The binder covered a largely helical surface of a Clostridium dinitrogenase iron-molybdenum cofactor protein, where exposed aromatic and other nonpolar side chains lie beside a few charged ones.

Target sequence: MNYKVAFVSNDGKNVNENFETSRKLFIFEIKENIAEYLETRESSLCFEERGHNEKHMKTLLNLISDCKAIFVKNIGYMSLVFLKFNGIKAFETDYSISDVIEGILSSAFEI

Starting binder, a 70-residue minibinder: NADDEPVTDEELSEMFRLFSSMSPEYRKRADQILKEYFGRDDEGLQRGFRRALRALKELQKEQEEEERRQ

Backbone model:
């Protein structure tokens, strides 16, 4: 069964960005024992001034609506609730993307 | 019991708009309230939602009162 996961990162190596102010989302597809990079999605949101309104949240949601999970450095609890009601699990971590993927493939995360 | 009924999209949007209307200081307090009600499983999230929403409404009233005094 294939599914997608998203990583919020500014360097493509580490999970190091906040969800609400994210700019780049690195998308991977998970198949049994294989993870494949699919694409980088970019957000054009202006977060410093308006990162707390529903339009910004829905824009971010649309960028990851096909994902089962997202990995972020940190996320506000209201955002986490919003994602949960929309079927997306959020995990806070400061691991590298490679380490998180290894954890996903070894079932260390319940996705 | 109203808390047992499924949370609607309108209610979720209302909570988000309420949260978004708060200052950064009050949003930190709102996060703590939400964690208190939602820090468990998905079923707890559904059942605690309306209590959390009422608590956020009270928090917003406090913010409005404080702003009037300033």
């Amino acid at each position: 069964m294939n599914y997608k996961v998203a990583f919020v990162s500014n360097d493509g190596k580490n999970v190091n960005e906040n969800f609400e102010t994210s700019r780049k989302l690195f998308i991977f597809e998970i198949k049994e024992n294989i993870a494949e990079y699919l694409e980088t999605r970019e957000s054009s949101l202006c977060f410093e001034e308006r990162g707390h309104n529903e339009k910004h949240m829905k824009t971010l949601l649309n960028l990851i609506s096909d994902c089962k999970a997202i990995f972020v450095k940190n996320i506000g609890y209201m955002s986490l609730v919003f994602l949960k009601f929309n079927g997306i699990k959020a995990f806070e971590t400061d691991y590298s993307i490679s380490d998180v993927i290894e954890g996903i493939l070894s079932s260390a995360f319940e996705i | 019991n109203a808390d047992d009924e499924p949370v609607t999209d309108e209610e979720l949007s209302e909570m988000f708009r309420l949260f978004s209307s708060m200052s950064p200081e009050y949003r930190k307090r709102a996060d703590q309230i939400l964690k208190e009600y939602f820090g468990r499983d998905d079923e707890g999230l559904q059942r605690g939602f309306r209590r959390a929403l009422r608590a956020l409404k009270e928090l917003q009233k406090e913010q409005e009162e404080e702003e009037r005094r300033q």

All structures, contacts and binding outcomes here were computed, not measured. Each design added mutations to the baseline, the best binder up to that point.

## Design 1: S20K+R40E

The predicted affinity conferred by S20K+R40E exceeded that of the starting binder. In binder helix 1, Ser20 had only grazed target Asn53, whereas the longer lysine hydrogen-bonded to the backbone of target His52. Glu40, in a binder loop, brushed target Lys84, which may suit an acid better than an arginine. Either could have helped, and both entered the baseline.

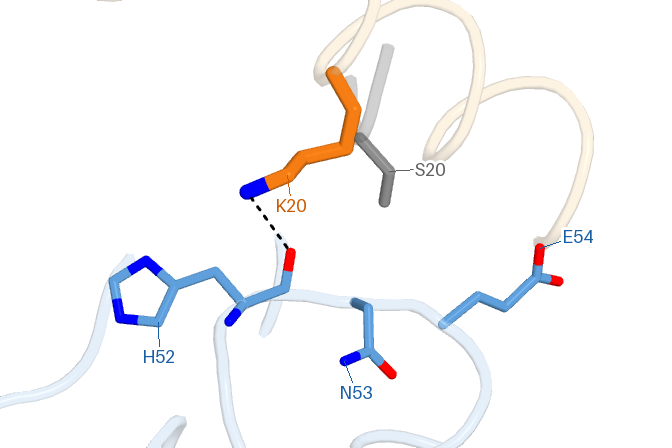
S20K near target His52, Asn53 and Glu54, with the old side chain gray, the new one orange and target residues blue. These views use one predicted model apiece and draw its polar contacts as dashes; the text follows the consensus of the predictions, so the two can differ.

## Design 2: F19Y

According to the model, F19Y likely enhanced binding. Tyrosine kept the aromatic ring with which this helix 1 position packed against target Met78. Its hydroxyl found no new partner, leaving the gain unexplained. Tyr19 was carried forward.

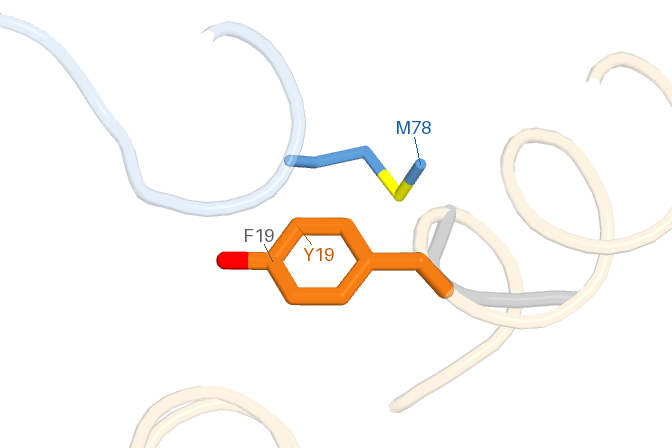
F19Y beside target Met78.

## Design 3: S13K+R17Q

S13K+R17Q appeared to impair binding in the model. Both helix 1 positions faced target Glu54, Ser13 making a hydrogen bond and Arg17 a salt bridge. Gln17 offered only a neutral hydrogen bond, while Lys13 packed on Glu54 and brought its positive charge near target Lys58. Weaker attraction and new repulsion were both plausible causes, and the pair was dropped.

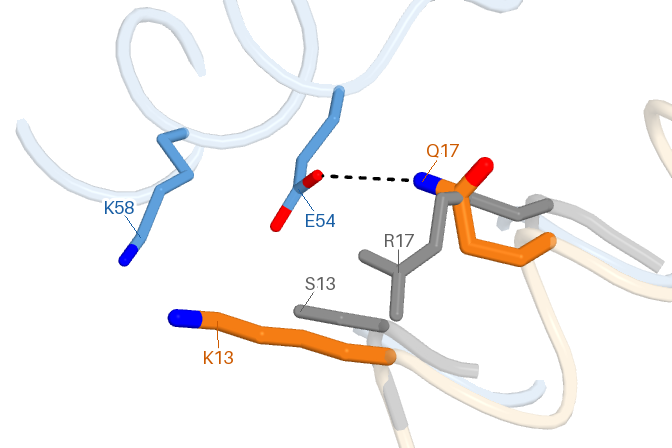
S13K+R17Q with target Glu54 and Lys58.

## Design 4: L34I

For the binder carrying L34I, predicted association was on par with the baseline. Both isomers packed from helix 2 against target Tyr77 and Met78, suggesting some tolerance for side-chain shape in this nonpolar contact. Leu34 stayed.

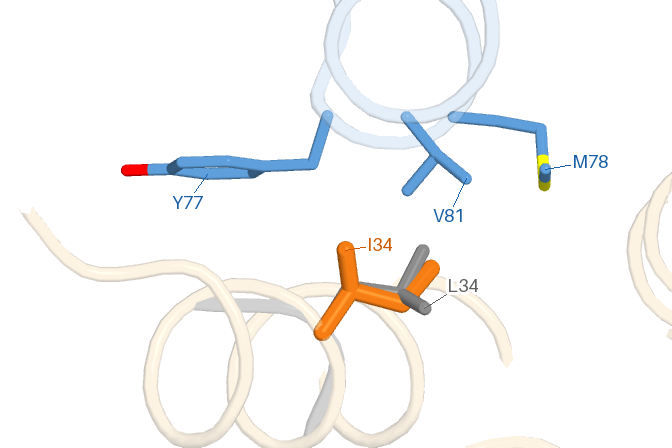
L34I with target Tyr77, Met78 and Val81.

## Design 5: M15Q+F49M

With M15Q+F49M, predicted affinity trailed the baseline by a wide margin. Met15 in helix 1 had rested on target Met78, and Phe49 in helix 3 on target Phe85. The variant could not be placed reliably on the target, so its contacts were unknown. Making one nonpolar contact polar and removing a ring from another may have been too costly. Neither mutation was kept.

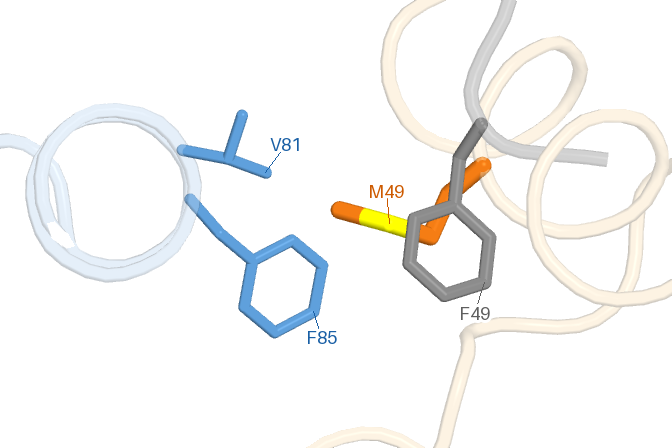
F49M near target Val81 and Phe85.

## Design 6: L18K+K20S

The model suggested that L18K+K20S diminished binding. Position 18 in helix 1 had no lasting target contact with either side chain. Lys20 had packed against target His52, whereas the shorter serine only skimmed His52 and Asn53. Binder Asp31 and Phe38 also lost packing on target Tyr77 and Phe85, respectively. The loss could not be assigned to one mutation, and both were discarded.

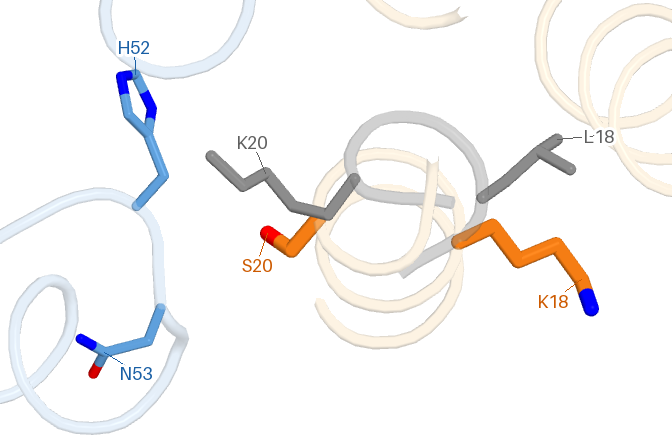
L18K+K20S with target His52 and Asn53.

## Design 7: L45P+A55R

Modeling L45P+A55R pointed to enhanced binding. In helix 3, Leu45 had touched target Lys84 and Phe85, proline kept only the Phe85 contact, and position 55 stayed clear of the target. Elsewhere, binder Tyr37 gained packing on Lys84 and Phe85, and binder Met15 on target Val81, although the Arg17 salt bridge and the Phe38 contact with Phe85 lapsed. Proline restricts the backbone and may have repositioned its neighbors. Both mutations joined the baseline.

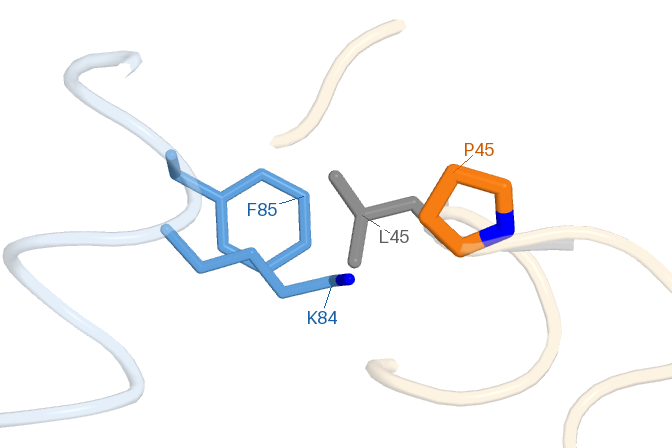
L45P with target Lys84 and Phe85.

## Design 8: F38L

The F38L binder was predicted to associate about as well as the baseline. Phe38, in the loop after helix 2, had lain against target Tyr77, Leu80, Val81 and Lys84. Leucine retained all but Lys84, so a smaller nonpolar group apparently sufficed. The baseline kept Phe38.

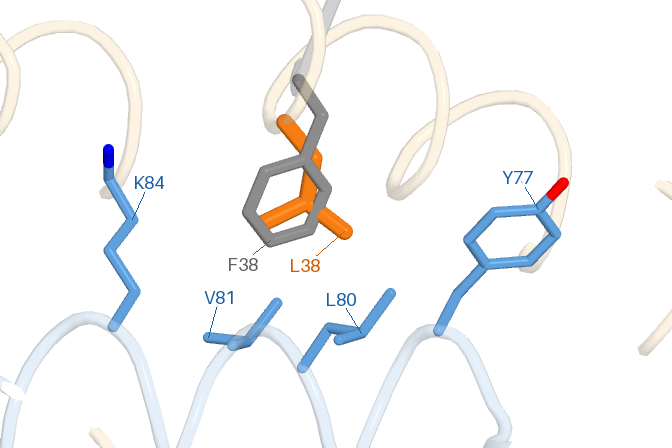
F38L among target Tyr77, Leu80, Val81 and Lys84.

## Design 9: P45E

The computed affinity with P45E roughly equaled that of the baseline. Glutamate gave up proline's packing on target Phe85 for packing and a salt bridge with target Lys84. The exchange may have balanced out, since exposed charges must compete with water. Pro45 remained.

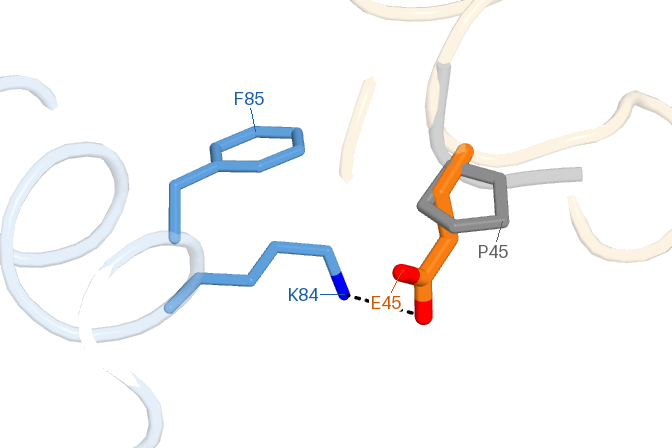
P45E beside target Lys84 and Phe85.

## Design 10: K61A

By the model's account, K61A likely had little effect on binding. Neither lysine nor alanine at this helix 3 position engaged the target, consistent with the neutral result. The mutation was not adopted.

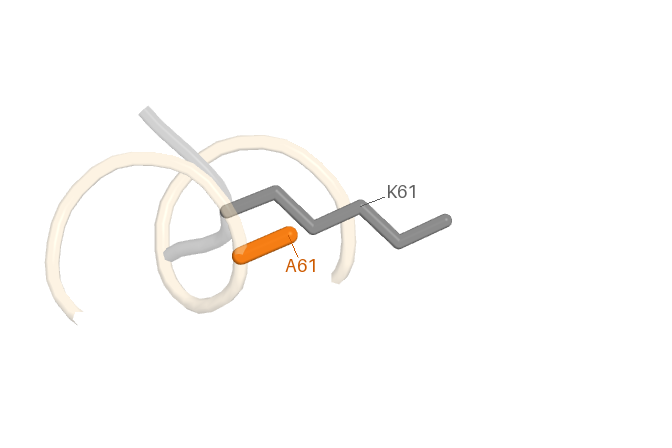
K61A, with no target residue close enough to draw.

## Design 11: Y37E+Q46E+E64R

Y37E+Q46E+E64R appeared to leave modeled binding unaffected. In helix 2, Glu37 lost the tyrosine's packing on target Lys84 and Phe85. In helix 3, position 46 still only grazed Phe85, and position 64 remained out of contact. Binder Phe38 shifted from target Tyr77 and Leu80 to Phe85, and binder Ser13 gained a hydrogen bond to target Lys58, perhaps compensating. The baseline stood.

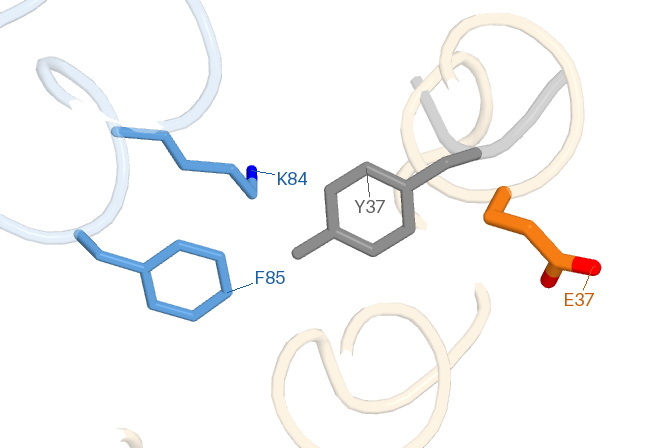
Y37E near target Lys84 and Phe85.

## Design 12: K20S+F38L+G39P

For the binder carrying K20S+F38L+G39P, predicted association was favored over the baseline. Lys20 had by now only brushed target Asn53, while Ser20 hydrogen-bonded to the backbone of target His52. Leu38 traded the phenylalanine's broad packing for contacts with target Val81 and Phe85 and a backbone hydrogen bond to target Tyr77.

Gly39 had held no lasting contact, but Pro39 made a backbone hydrogen bond to target Lys84. Binder Glu40 added one to Tyr77, and the Arg17 salt bridge returned. F38L alone had been neutral and K20S had been part of a losing pair, so proline stiffening the loop was an attractive explanation, though it was never tested alone. All three were carried forward.

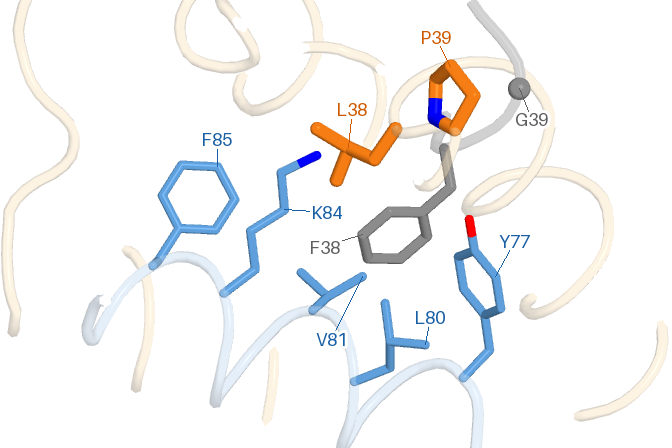
F38L+G39P with target Tyr77, Leu80, Val81, Lys84 and Phe85.

## Design 13: K35T+E40L

The predicted affinity conferred by K35T+E40L fell below that of the baseline. Lys35 in helix 2 had packed on target Tyr77, which the shorter threonine hardly reached. Leu40 extended the loop's packing to target Val81 and Lys84 but lost the backbone hydrogen bonds Glu40 had made to Tyr77 and Lys84. Binder Pro39 lost its bond too. Extra nonpolar contact seemingly could not repay these losses, and the pair was dropped.

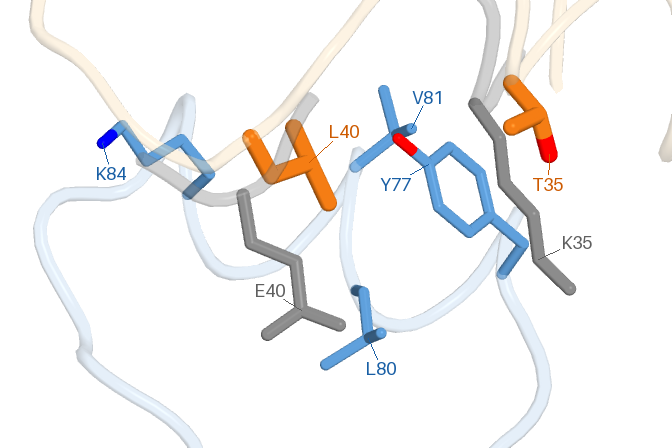
K35T+E40L with target Tyr77, Leu80, Val81 and Lys84.

## Design 14: D42A+Q46P+F49L

In the model, D42A+Q46P+F49L likely weakened binding. Ala42 lost the backbone hydrogen bond from loop residue Asp42 to target Lys84. Pro46 packed on Lys84, where glutamine had skimmed target Phe85, and Leu49 touched target Val81 in place of Phe85. Binder Leu38 and Pro39 also lost their backbone hydrogen bonds, suggesting a disturbed loop. None of the mutations was kept.

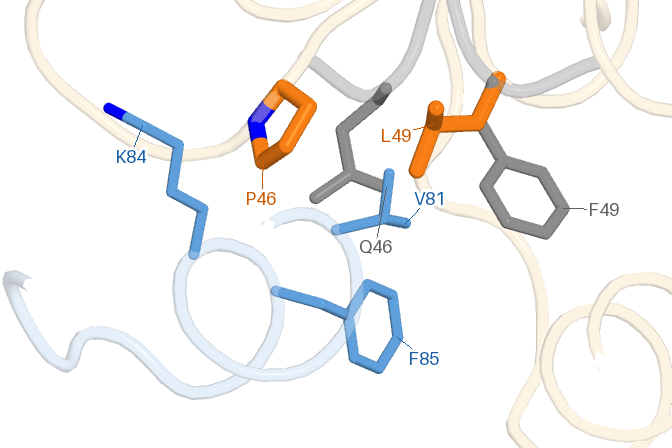
Q46P+F49L with target Val81, Lys84 and Phe85, the old binder laid onto the new pose.

## Design 15: M15W+K35L

M15W+K35L appeared to impair modeled binding severely. Met15 had packed on target Met78 and Lys35 on target Tyr77, but no dependable arrangement emerged for the variant. Bulky tryptophan may not have fitted where flexible methionine did, though K35L could also have been responsible. Both were rejected.

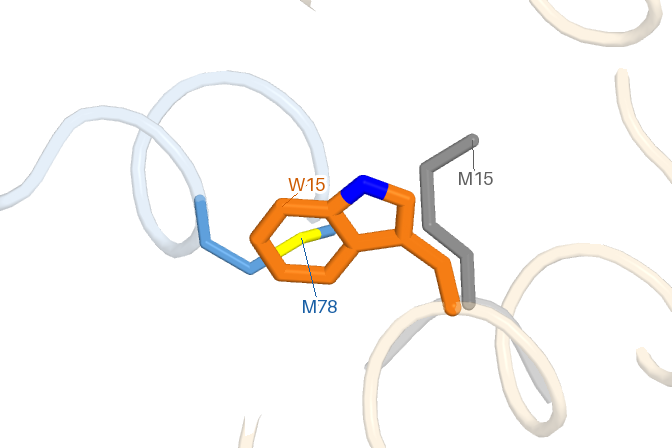
M15W beside target Met78, the variant laid onto the earlier design's pose.

## Design 16: L12K+L34M

With L12K+L34M, predicted association was strongly disfavored relative to the baseline. Met34 preserved leucine's contacts with target Tyr77 and Met78. Lys12, in helix 1, still packed on target Phe82 and Phe85 and added a hydrogen bond to the Phe85 backbone, while binder Arg17 lost its salt bridge. Placing a charge against two nonpolar rings was the likelier culprit, although it was not isolated. The baseline was retained.

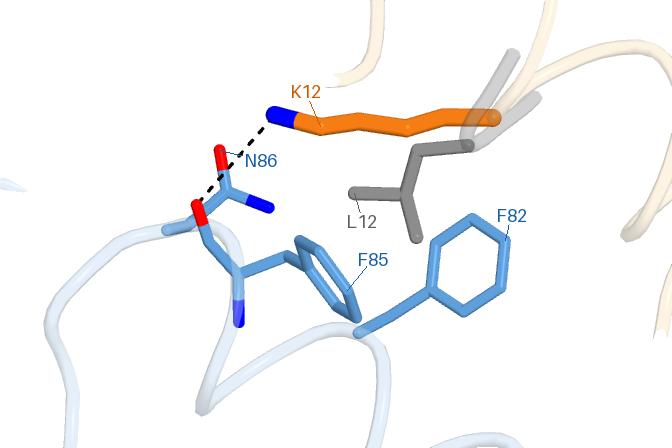
L12K with target Phe82, Phe85 and Asn86.

## What the predictions favored

Design 12 was the best overall, with a confidently modeled interface and far better predicted binding than the start. It carried F19Y+F38L+G39P+R40E+L45P+A55R, with position 20 back at serine.

Final binder: NADDEPVTDEELSEMFRLYSSMSPEYRKRADQILKEYLPEDDEGPQRGFRRALRRLKELQKEQEEEERRQ

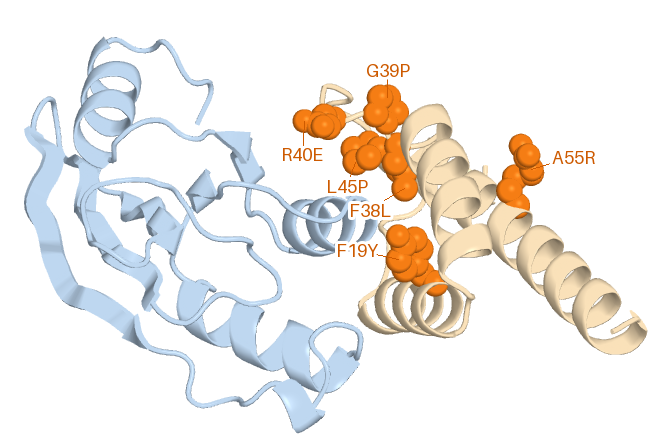
The final complex, with the target pale blue, the binder pale orange and side chains that differ from the start as orange spheres.

The predictions favored nonpolar cover for the target's exposed hydrophobic residues. Binder Met15, Phe16, Tyr19 and Leu34 surrounded target Met78, while binder Val7, Leu12, Leu38, Pro45 and Phe49 met target Phe85. Tyrosine outperformed phenylalanine at 19, and position 34 tolerated isoleucine.

At the polar margins, the models favored keeping binder Ser13 and Arg17 against target Glu54, and the long Lys35 on target Tyr77. They also favored a loop whose backbone, at binder Leu38, Pro39, Glu40 and Asp42, hydrogen-bonded to target Tyr77 and Lys84.

Changes to avoid, all inferred from combined mutations, were a charge at binder position 12, a positive charge near target Lys58, replacement of binder Met15 or Phe49, and substitutions that cost the loop its hydrogen bonds.